A lone methionine marks the site, set on a helix among leucine and valine side chains and ringed by acidic residues. The target is a phosphopantetheine-binding protein from Rhodobacter sp. NTK016B, and the binder is an 88-residue minibinder. Every structure and binding outcome here is computed, and none is measured.

Target sequence: MADDDTLARCIALIEREVPRLAGEVTPDLVFADHDLDSLDLMVFAVEAEDAFDVLIPDSALNAITTPRGLAEAVDAALRRQLGAQPA

Starting binder: SVEPLLPPPQRDANGRLYVPPLTYYEIFAAAMQRRPGASAAAVIAEVKREILDYYGPEADAEFDADVDRKLQKSARFYRREVRRARRQ

The predicted pose of the binder on its target:
């Protein structure tokens, strides 16, 4: 389950990148239903990686279809990096 | 050139001229590799011109704007891939 703070921050960055959806981005909004394509998802991922200072693996990117999915990928990346951080 | 990567004119369910979104990334990345000293902005401008020329009169103003948006996104993703390669 994605942290609520992570989800809220992911929603905020999506609304910033796609102003026409401001106030309309719910956790389970299906990107494809709102004219958001794979490049849009890649941009969301880049913004999330920068905001959270994580790397999201390509396999996780391919599975993201909703803001909740993005937030789950960020949380998974945070956990992986905390467990794998070099000194 | 962009022409080998571009599909023939085709339409999505809304009747809009359609190019698969990842095709823009493939085209942009290939152009960057052909011109290692060029800026992303210069590559976007040339690739956009080539795409619009390829589709000709079917490339209306809405397609023009969409091509620009997708190339800008492709450039951001390309920068990410360069950064990831440097971190390895």
């Amino acid at each position: 389950m994605a942290d609520d703070d992570t989800l809220a921050r992911c929603i905020a960055l999506i609304e910033r990148e796609v102003p026409r959806l401001a106030g309309e981005v719910t956790p389970d909004l299906v990107f494809a239903d709102h004219d958001l394509d794979s490049l849009d998802l890649m941009v969301f991922a880049v913004e999330a990686e920068d905001a959270f200072d994580v790397l999201i693996p390509d396999s996780a990117l391919n599975a993201i279809t909703t803001p909740r999915g993005l937030a789950e990928a960020v949380d998974a990346a945070l956990r992986r990096q905390l467990g794998a951080q070099p000194a | 050139s962009v022409e080998p990567l571009l599909p023939p004119p085709q339409r999505d369910a809304n009747g809009r001229l359609y190019v698969p979104p990842l095709t823009y990334y493939e085209i942009f990345a290939a152009a960057m590799q052909r011109r290692p000293g060029a800026s992303a902005a210069a590559v976007i401008a040339e690739v956009k011109r080539e795409i619009l020329d390829y589709y000709g009169p079917e490339a209306d103003a809405e397609f023009d704007a969409d091509v620009d948006r997708k190339l800008q996104k492709s450039a951001r993703f390309y920068r990410r891939e360069v950064r990831r390669a440097r971190r390895q």

Each round mutates the binder and compares the result with the parent sequence, the best design up to that point.

## Round 1: positions 22 and 76

Problem: How does L22→V + R76→Y, in binder helices 1 and 3, compare with the start?

Solution: It ranks lower. Valine shortens a hydrophobic side chain, and tyrosine replaces a positive charge with an aromatic ring. Neither design has a reliably predicted position on the target, so contacts cannot explain the drop.

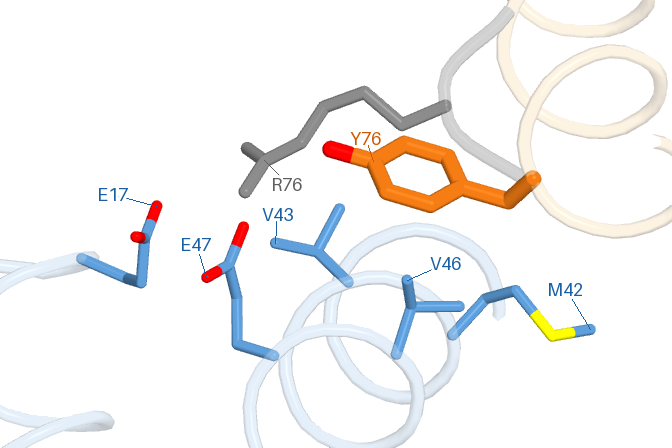
R76→Y near target E17, V43 and E47, with the old side chain gray, the new one orange and target residues blue. In every panel, a dashed line is a polar contact in that particular model; the text counts only contacts that most of the models share.

## Round 2: position 73

Problem: What does K73→E do in helix 3?

Solution: The variant ranks lower. A positive side chain becomes negative, which could be unwelcome near an acidic target. The placement remains uncertain, however, so no particular repulsion can be identified.

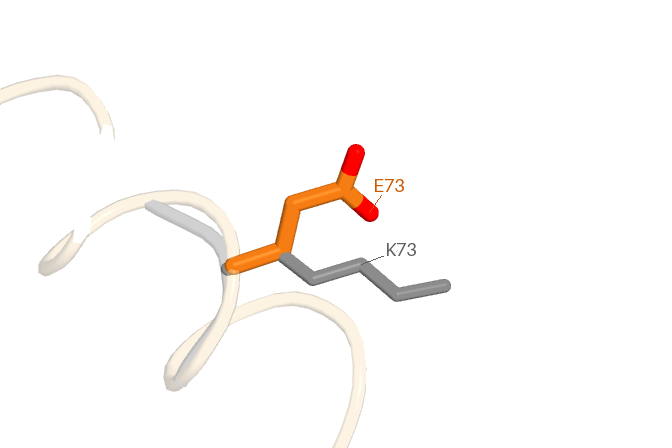
K73→E, with the old binder overlaid on the new pose and no target residue near enough to draw.

## Round 3: positions 25 and 70

Problem: Does Y25→W + K70→E improve the design?

Solution: No, the pair ranks lower. It enlarges a ring in helix 1 and reverses a charge in helix 3. With no dependable model of the complex, either change could be responsible.

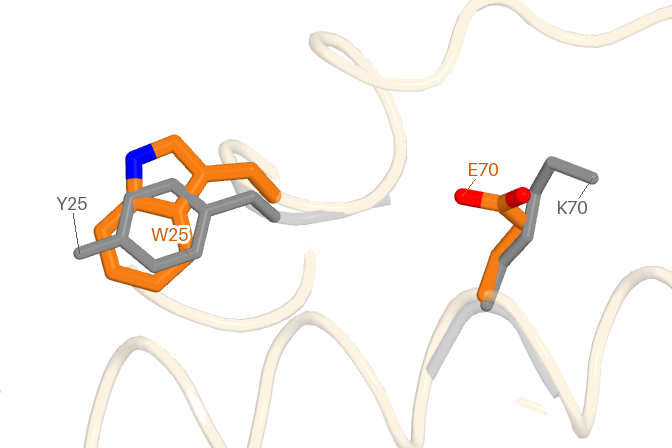
Y25→W + K70→E, with the old binder superposed on the new pose and no target residue in drawing range.

## Round 4: positions 70 and 83

Problem: Where does K70→V + R83→H rank?

Solution: Lower than the parent sequence. Helix 3 exchanges two long, positive side chains for a small hydrophobe and a mostly neutral ring. The binding arrangement is still unresolved and offers no explanation.

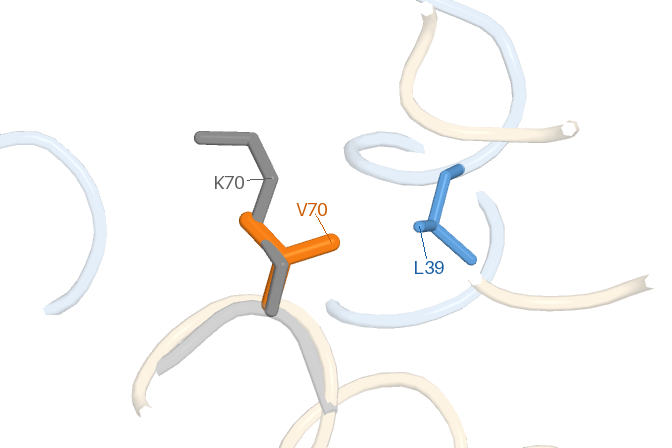
K70→V near target L39, with the old binder overlaid on the new pose.

## Round 5: position 73

Problem: What follows from the conservative mutation K73→R?

Solution: This too ranks lower. Arginine keeps the charge but spreads it over a broad, flat group. Charge alone therefore cannot account for both results at this position, and there are no trustworthy contacts to consult.

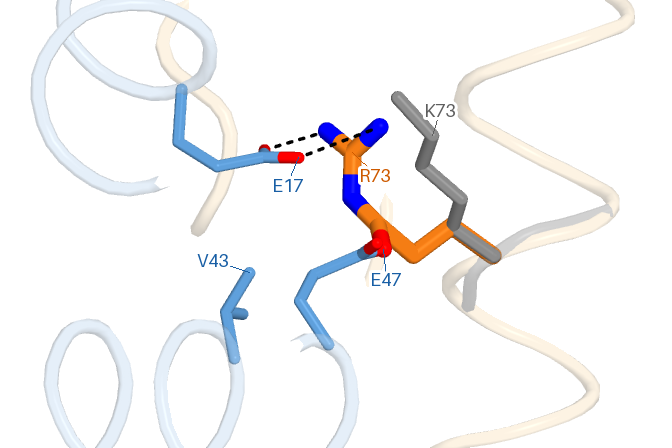
K73→R near target E17, V43 and E47, with the old binder laid over the new pose.

## Round 6: positions 73 and 76

Problem: How does the binder fare with K73→L + R76→I?

Solution: It ranks lower. These residues lie about one turn apart on helix 3, so the mutations make a charged patch oily. The added hydrophobic surface does not produce a well-defined complex.

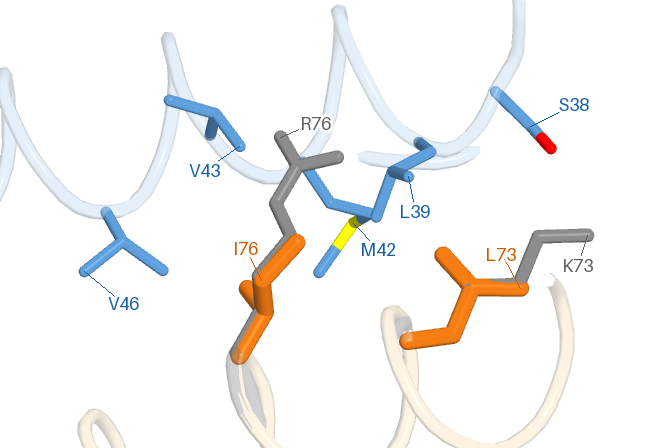
K73→L + R76→I near target L39, M42, V43 and V46, with the old binder superposed on the new pose.

## Round 7: positions 76 and 80

Problem: What about R76→L + R80→M, a little farther along helix 3?

Solution: The result ranks lower. Leucine and methionine both suit helices, but neither can form a salt bridge as arginine can. The binder's position stays too uncertain to tell whether that is the cause.

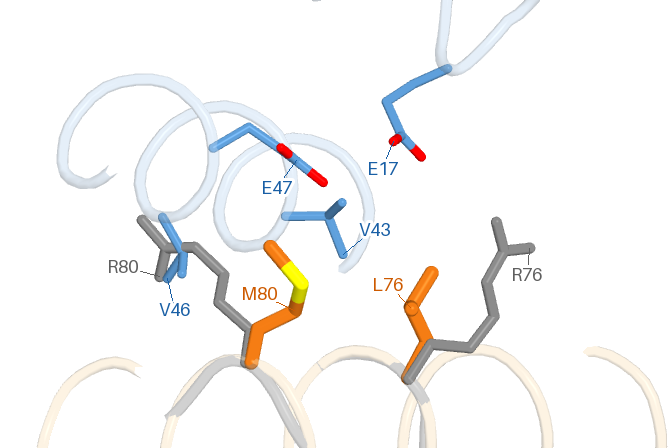
R76→L + R80→M near target E17, V46 and E47, with the old binder overlaid on the new pose.

## Round 8: positions 22 and 77

Problem: Is L22→Q + F77→R a gain or a loss?

Solution: A loss, as it ranks lower. Hydrophobic residues in helices 1 and 3 become polar and charged, respectively, and would be more costly to bury. Without a settled pose, that explanation is only a possibility.

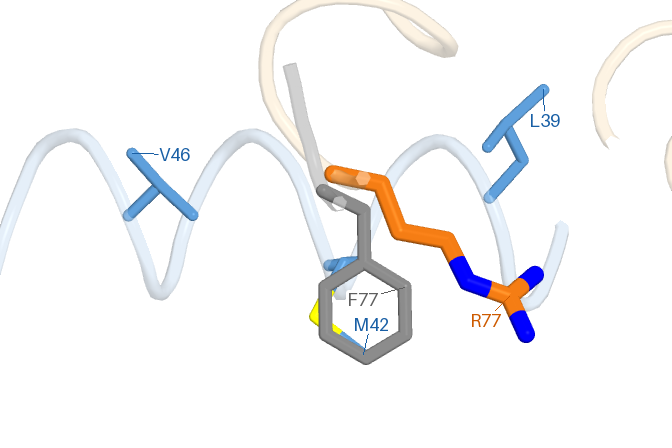
F77→R near target L39, M42 and V46.

## Round 9: position 21

Problem: What happens with P21→Y in helix 1?

Solution: The design ranks lower. Tyrosine adds bulk and removes proline's restraint on the backbone, but no reliable contacts show which matters. The starting binder remains the parent sequence.

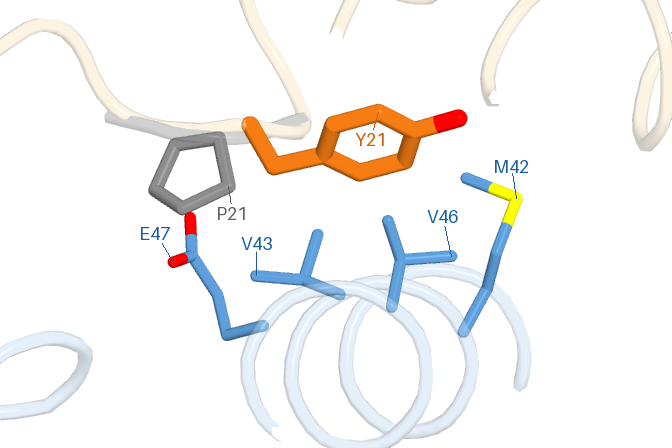
P21→Y near target M42, V43, V46 and E47, with the old binder laid over the new pose.

## Round 10: position 43

Problem: How does V43→G, in the binder's helix 2, affect the ranking?

Solution: It ranks far higher and becomes the parent sequence. The binder now has a credible predicted pose, yet G43 makes no persistent contact with the target. Direct contacts therefore do not explain the gain. Removing a branched side chain may let the binder's helices settle differently, an indirect effect that remains an inference.

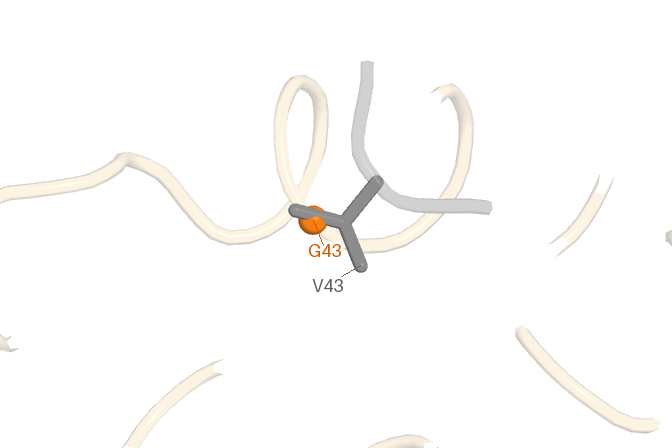
Binder V43→G, with no target residue close enough to draw.

## Round 11: positions 76 and 84

Problem: With G43 in place, what does R76→V + R84→A do?

Solution: It ranks far lower. In the parent sequence, binder R76 forms salt bridges with target E17 and E47, while binder R84 rests against target L55 and pairs with D58. Valine and alanine are short and uncharged, and the pose becomes uncertain again. Lost charge pairing is a plausible cause, although the two positions cannot be judged separately.

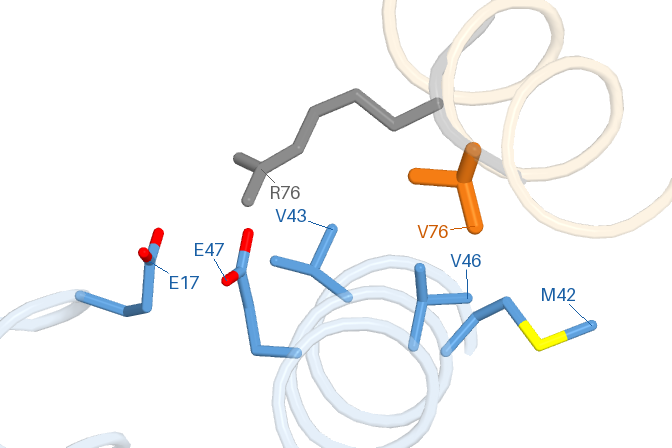
R76→V near target E17, V43 and E47.

## Round 12: positions 22 and 77

Problem: How does L22→F + F77→W compare with the parent sequence?

Solution: The pair ranks far higher and is carried forward. Binder L22 lies against target S38 and M42, whereas F22 keeps only M42. Binder W77 meets the same target residues as F77, namely M42, V46 and L61, and binder Y25 loses its contact with M42.

The gain thus comes without new partners. Larger aromatic side chains may fit this hydrophobic patch more closely, with the flexible methionine adapting to their faces, but this round cannot divide the credit.

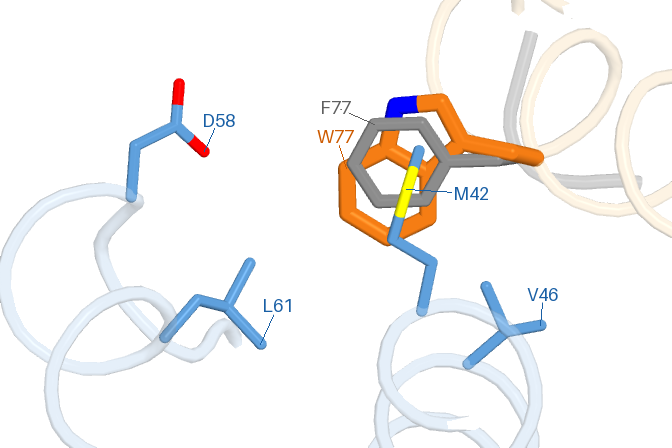
F77→W near target M42, V46, D58 and L61.

## Round 13: positions 79 and 80

Problem: What is the effect of R79→S + R80→Q in helix 3?

Solution: The variant ranks far lower. Binder R79 has no lasting target contact. Binder R80, by contrast, lies along target V46, forms salt bridges with E49 and D58, and hydrogen-bonds to the backbone of I56. Glutamine lacks that reach and charge, and the variant has no reliable placement. R80 is the likelier source of the loss, though it is not tested alone.

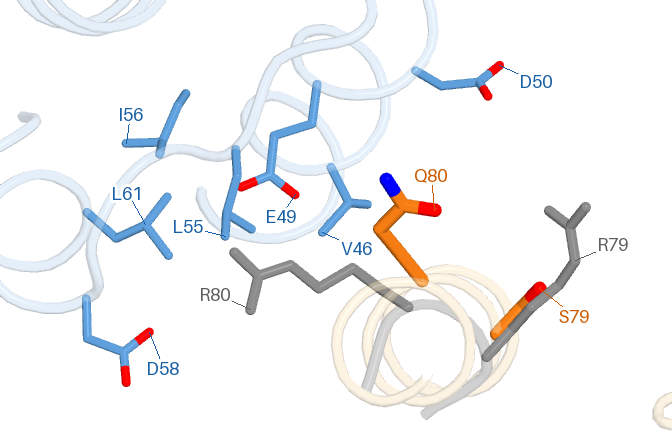
R79→S + R80→Q near target V46, E49, I56 and D58.

## Round 14: positions 73 and 76

Problem: Where does K73→R + R76→A leave the design?

Solution: It ranks far lower. Binder K73 lays its hydrocarbon stem against target L39 and V43 and pairs its tip with D40. Binder R76 touches target V43 and E47 and forms salt bridges with E17 and E47. After the mutations, the pose is no longer dependable. Alanine cannot replace those bridges, but arginine at 73 may also contribute, since it ranks lower by itself in round 5.

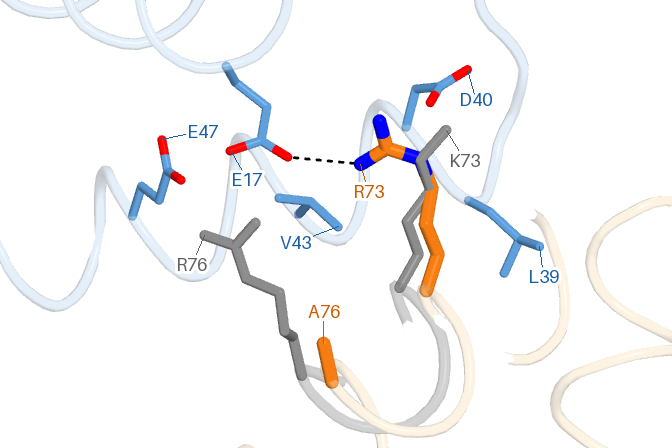
K73→R + R76→A near target E17, L39, D40, V43 and E47.

## Round 15: positions 73 and 84

Problem: How does K73→D + R84→K fare?

Solution: Far lower is where it ranks, and the complex loses its definition. Aspartate would put a negative charge near target D40 and remove most of the stem that covers L39 and V43. Lysine at 84 keeps the charge with which arginine pairs with target D58. The reversal at 73 looks more disruptive, but the pair does not prove it.

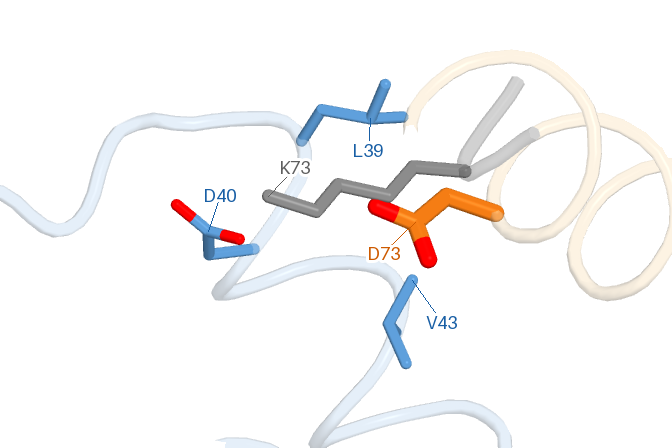
K73→D near target L39, D40 and V43.

## Round 16: positions 22 and 70

Problem: What comes of F22→K + K70→I?

Solution: The combination ranks far lower. In the parent sequence, binder F22 sits against target M42, while binder K70 pairs with target D37 and touches L39. The mutations put a charge at a hydrophobic contact and remove one from a salt bridge. Either mismatch could explain why no convincing pose remains.

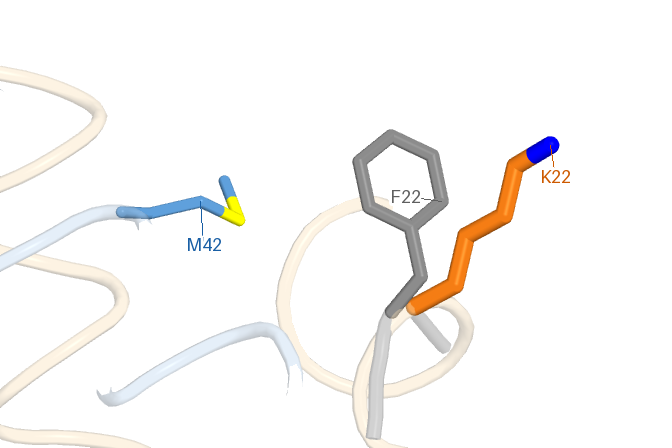
F22→K near target M42, with the variant superposed on the earlier design's pose.

## Round 17: position 77

Problem: What does the single reversal W77→F do?

Solution: It ranks far lower. Binder W77 spans target M42, V46 and L61, whereas F77 now reaches only M42. Binder R80 gains packing against target E49, which does not make up the difference. This isolates the value of tryptophan alongside F22, probably because its double ring covers more of the patch. It does not show how much F22 contributes.

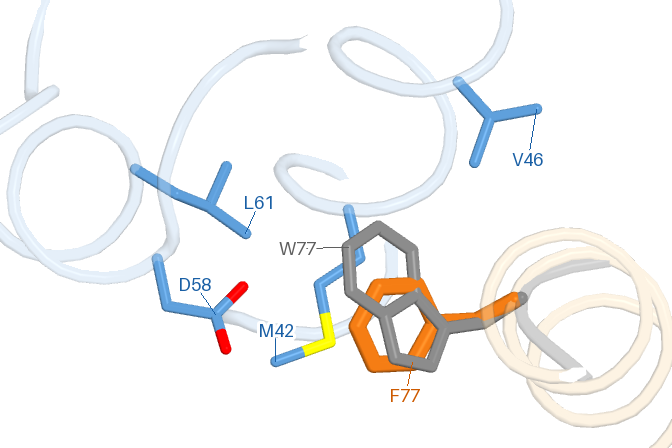
W77→F near target M42, V46, D58 and L61.

## Round 18: positions 81 and 84

Problem: How does E81→Q + R84→V, toward the end of helix 3, compare?

Solution: It ranks higher, and both mutations are kept. Binder E81 holds a negative charge close to target D58, while the similarly sized but neutral Q81 hydrogen-bonds to it. Binder V84 gives up arginine's salt bridge with D58 and only grazes target L55. Replacing repulsion with a hydrogen bond may outweigh those losses, although neither mutation is tested alone.

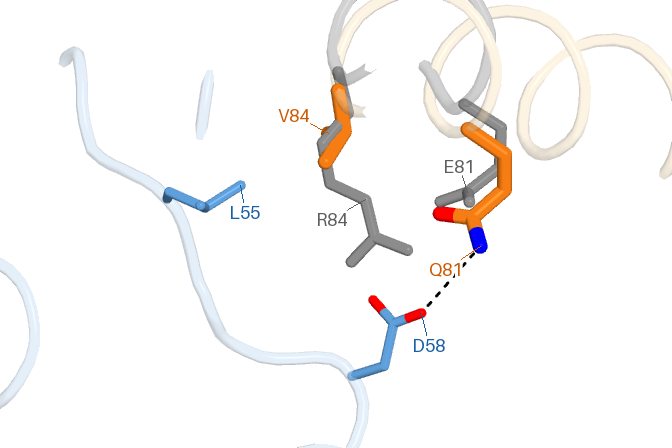
E81→Q + R84→V near target L55 and D58.

## What this target wants

The best design comes from round 18 and carries L22→F + V43→G + F77→W + E81→Q + R84→V. It ranks far higher than the start, and its interface is predicted with confidence.

Final binder: SVEPLLPPPQRDANGRLYVPPFTYYEIFAAAMQRRPGASAAAGIAEVKREILDYYGPEADAEFDADVDRKLQKSARWYRRQVRVARRQ

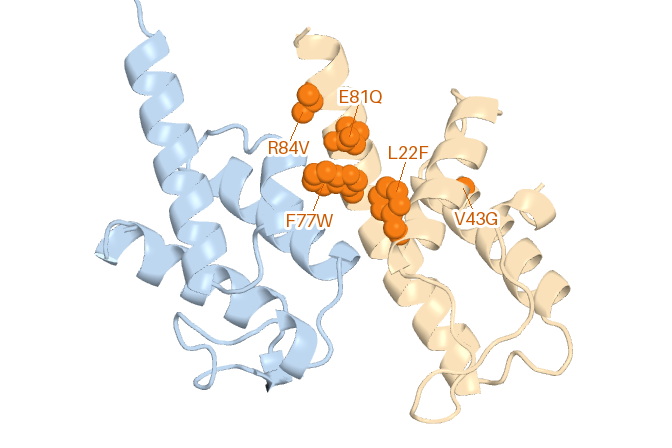
The final complex, with the target pale blue, the binder pale orange and side chains that differ from the start as orange spheres.

The predictions favor a hydrophobic center bordered by positive charges, carried mostly on binder helix 3. Tryptophan at 77 has the clearest support, covering target M42, V46 and L61. From helix 1, binder F22 adds a ring against target M42, and binder P21 nestles against target D37 and L39.

Around that center, the models favor long, positive side chains whose stems cover hydrophobic residues while their tips reach acids. Binder K70 pairs with target D37, K73 with D40, R76 with E17 and E47, and R80 with E49 and D58. Most evidence for these comes from paired mutations, so their individual shares are uncertain. Beside target D58, a neutral hydrogen-bonding residue appears to suit binder position 81, and with Q81 present, arginine at 84 is dispensable. Away from the interface, glycine is strongly favored over valine at binder position 43.

The predictions argue against shrinking W77, placing charges against the hydrophobic center, stripping the lysines and arginines that pair with the rim, or facing the target's acids with more acids.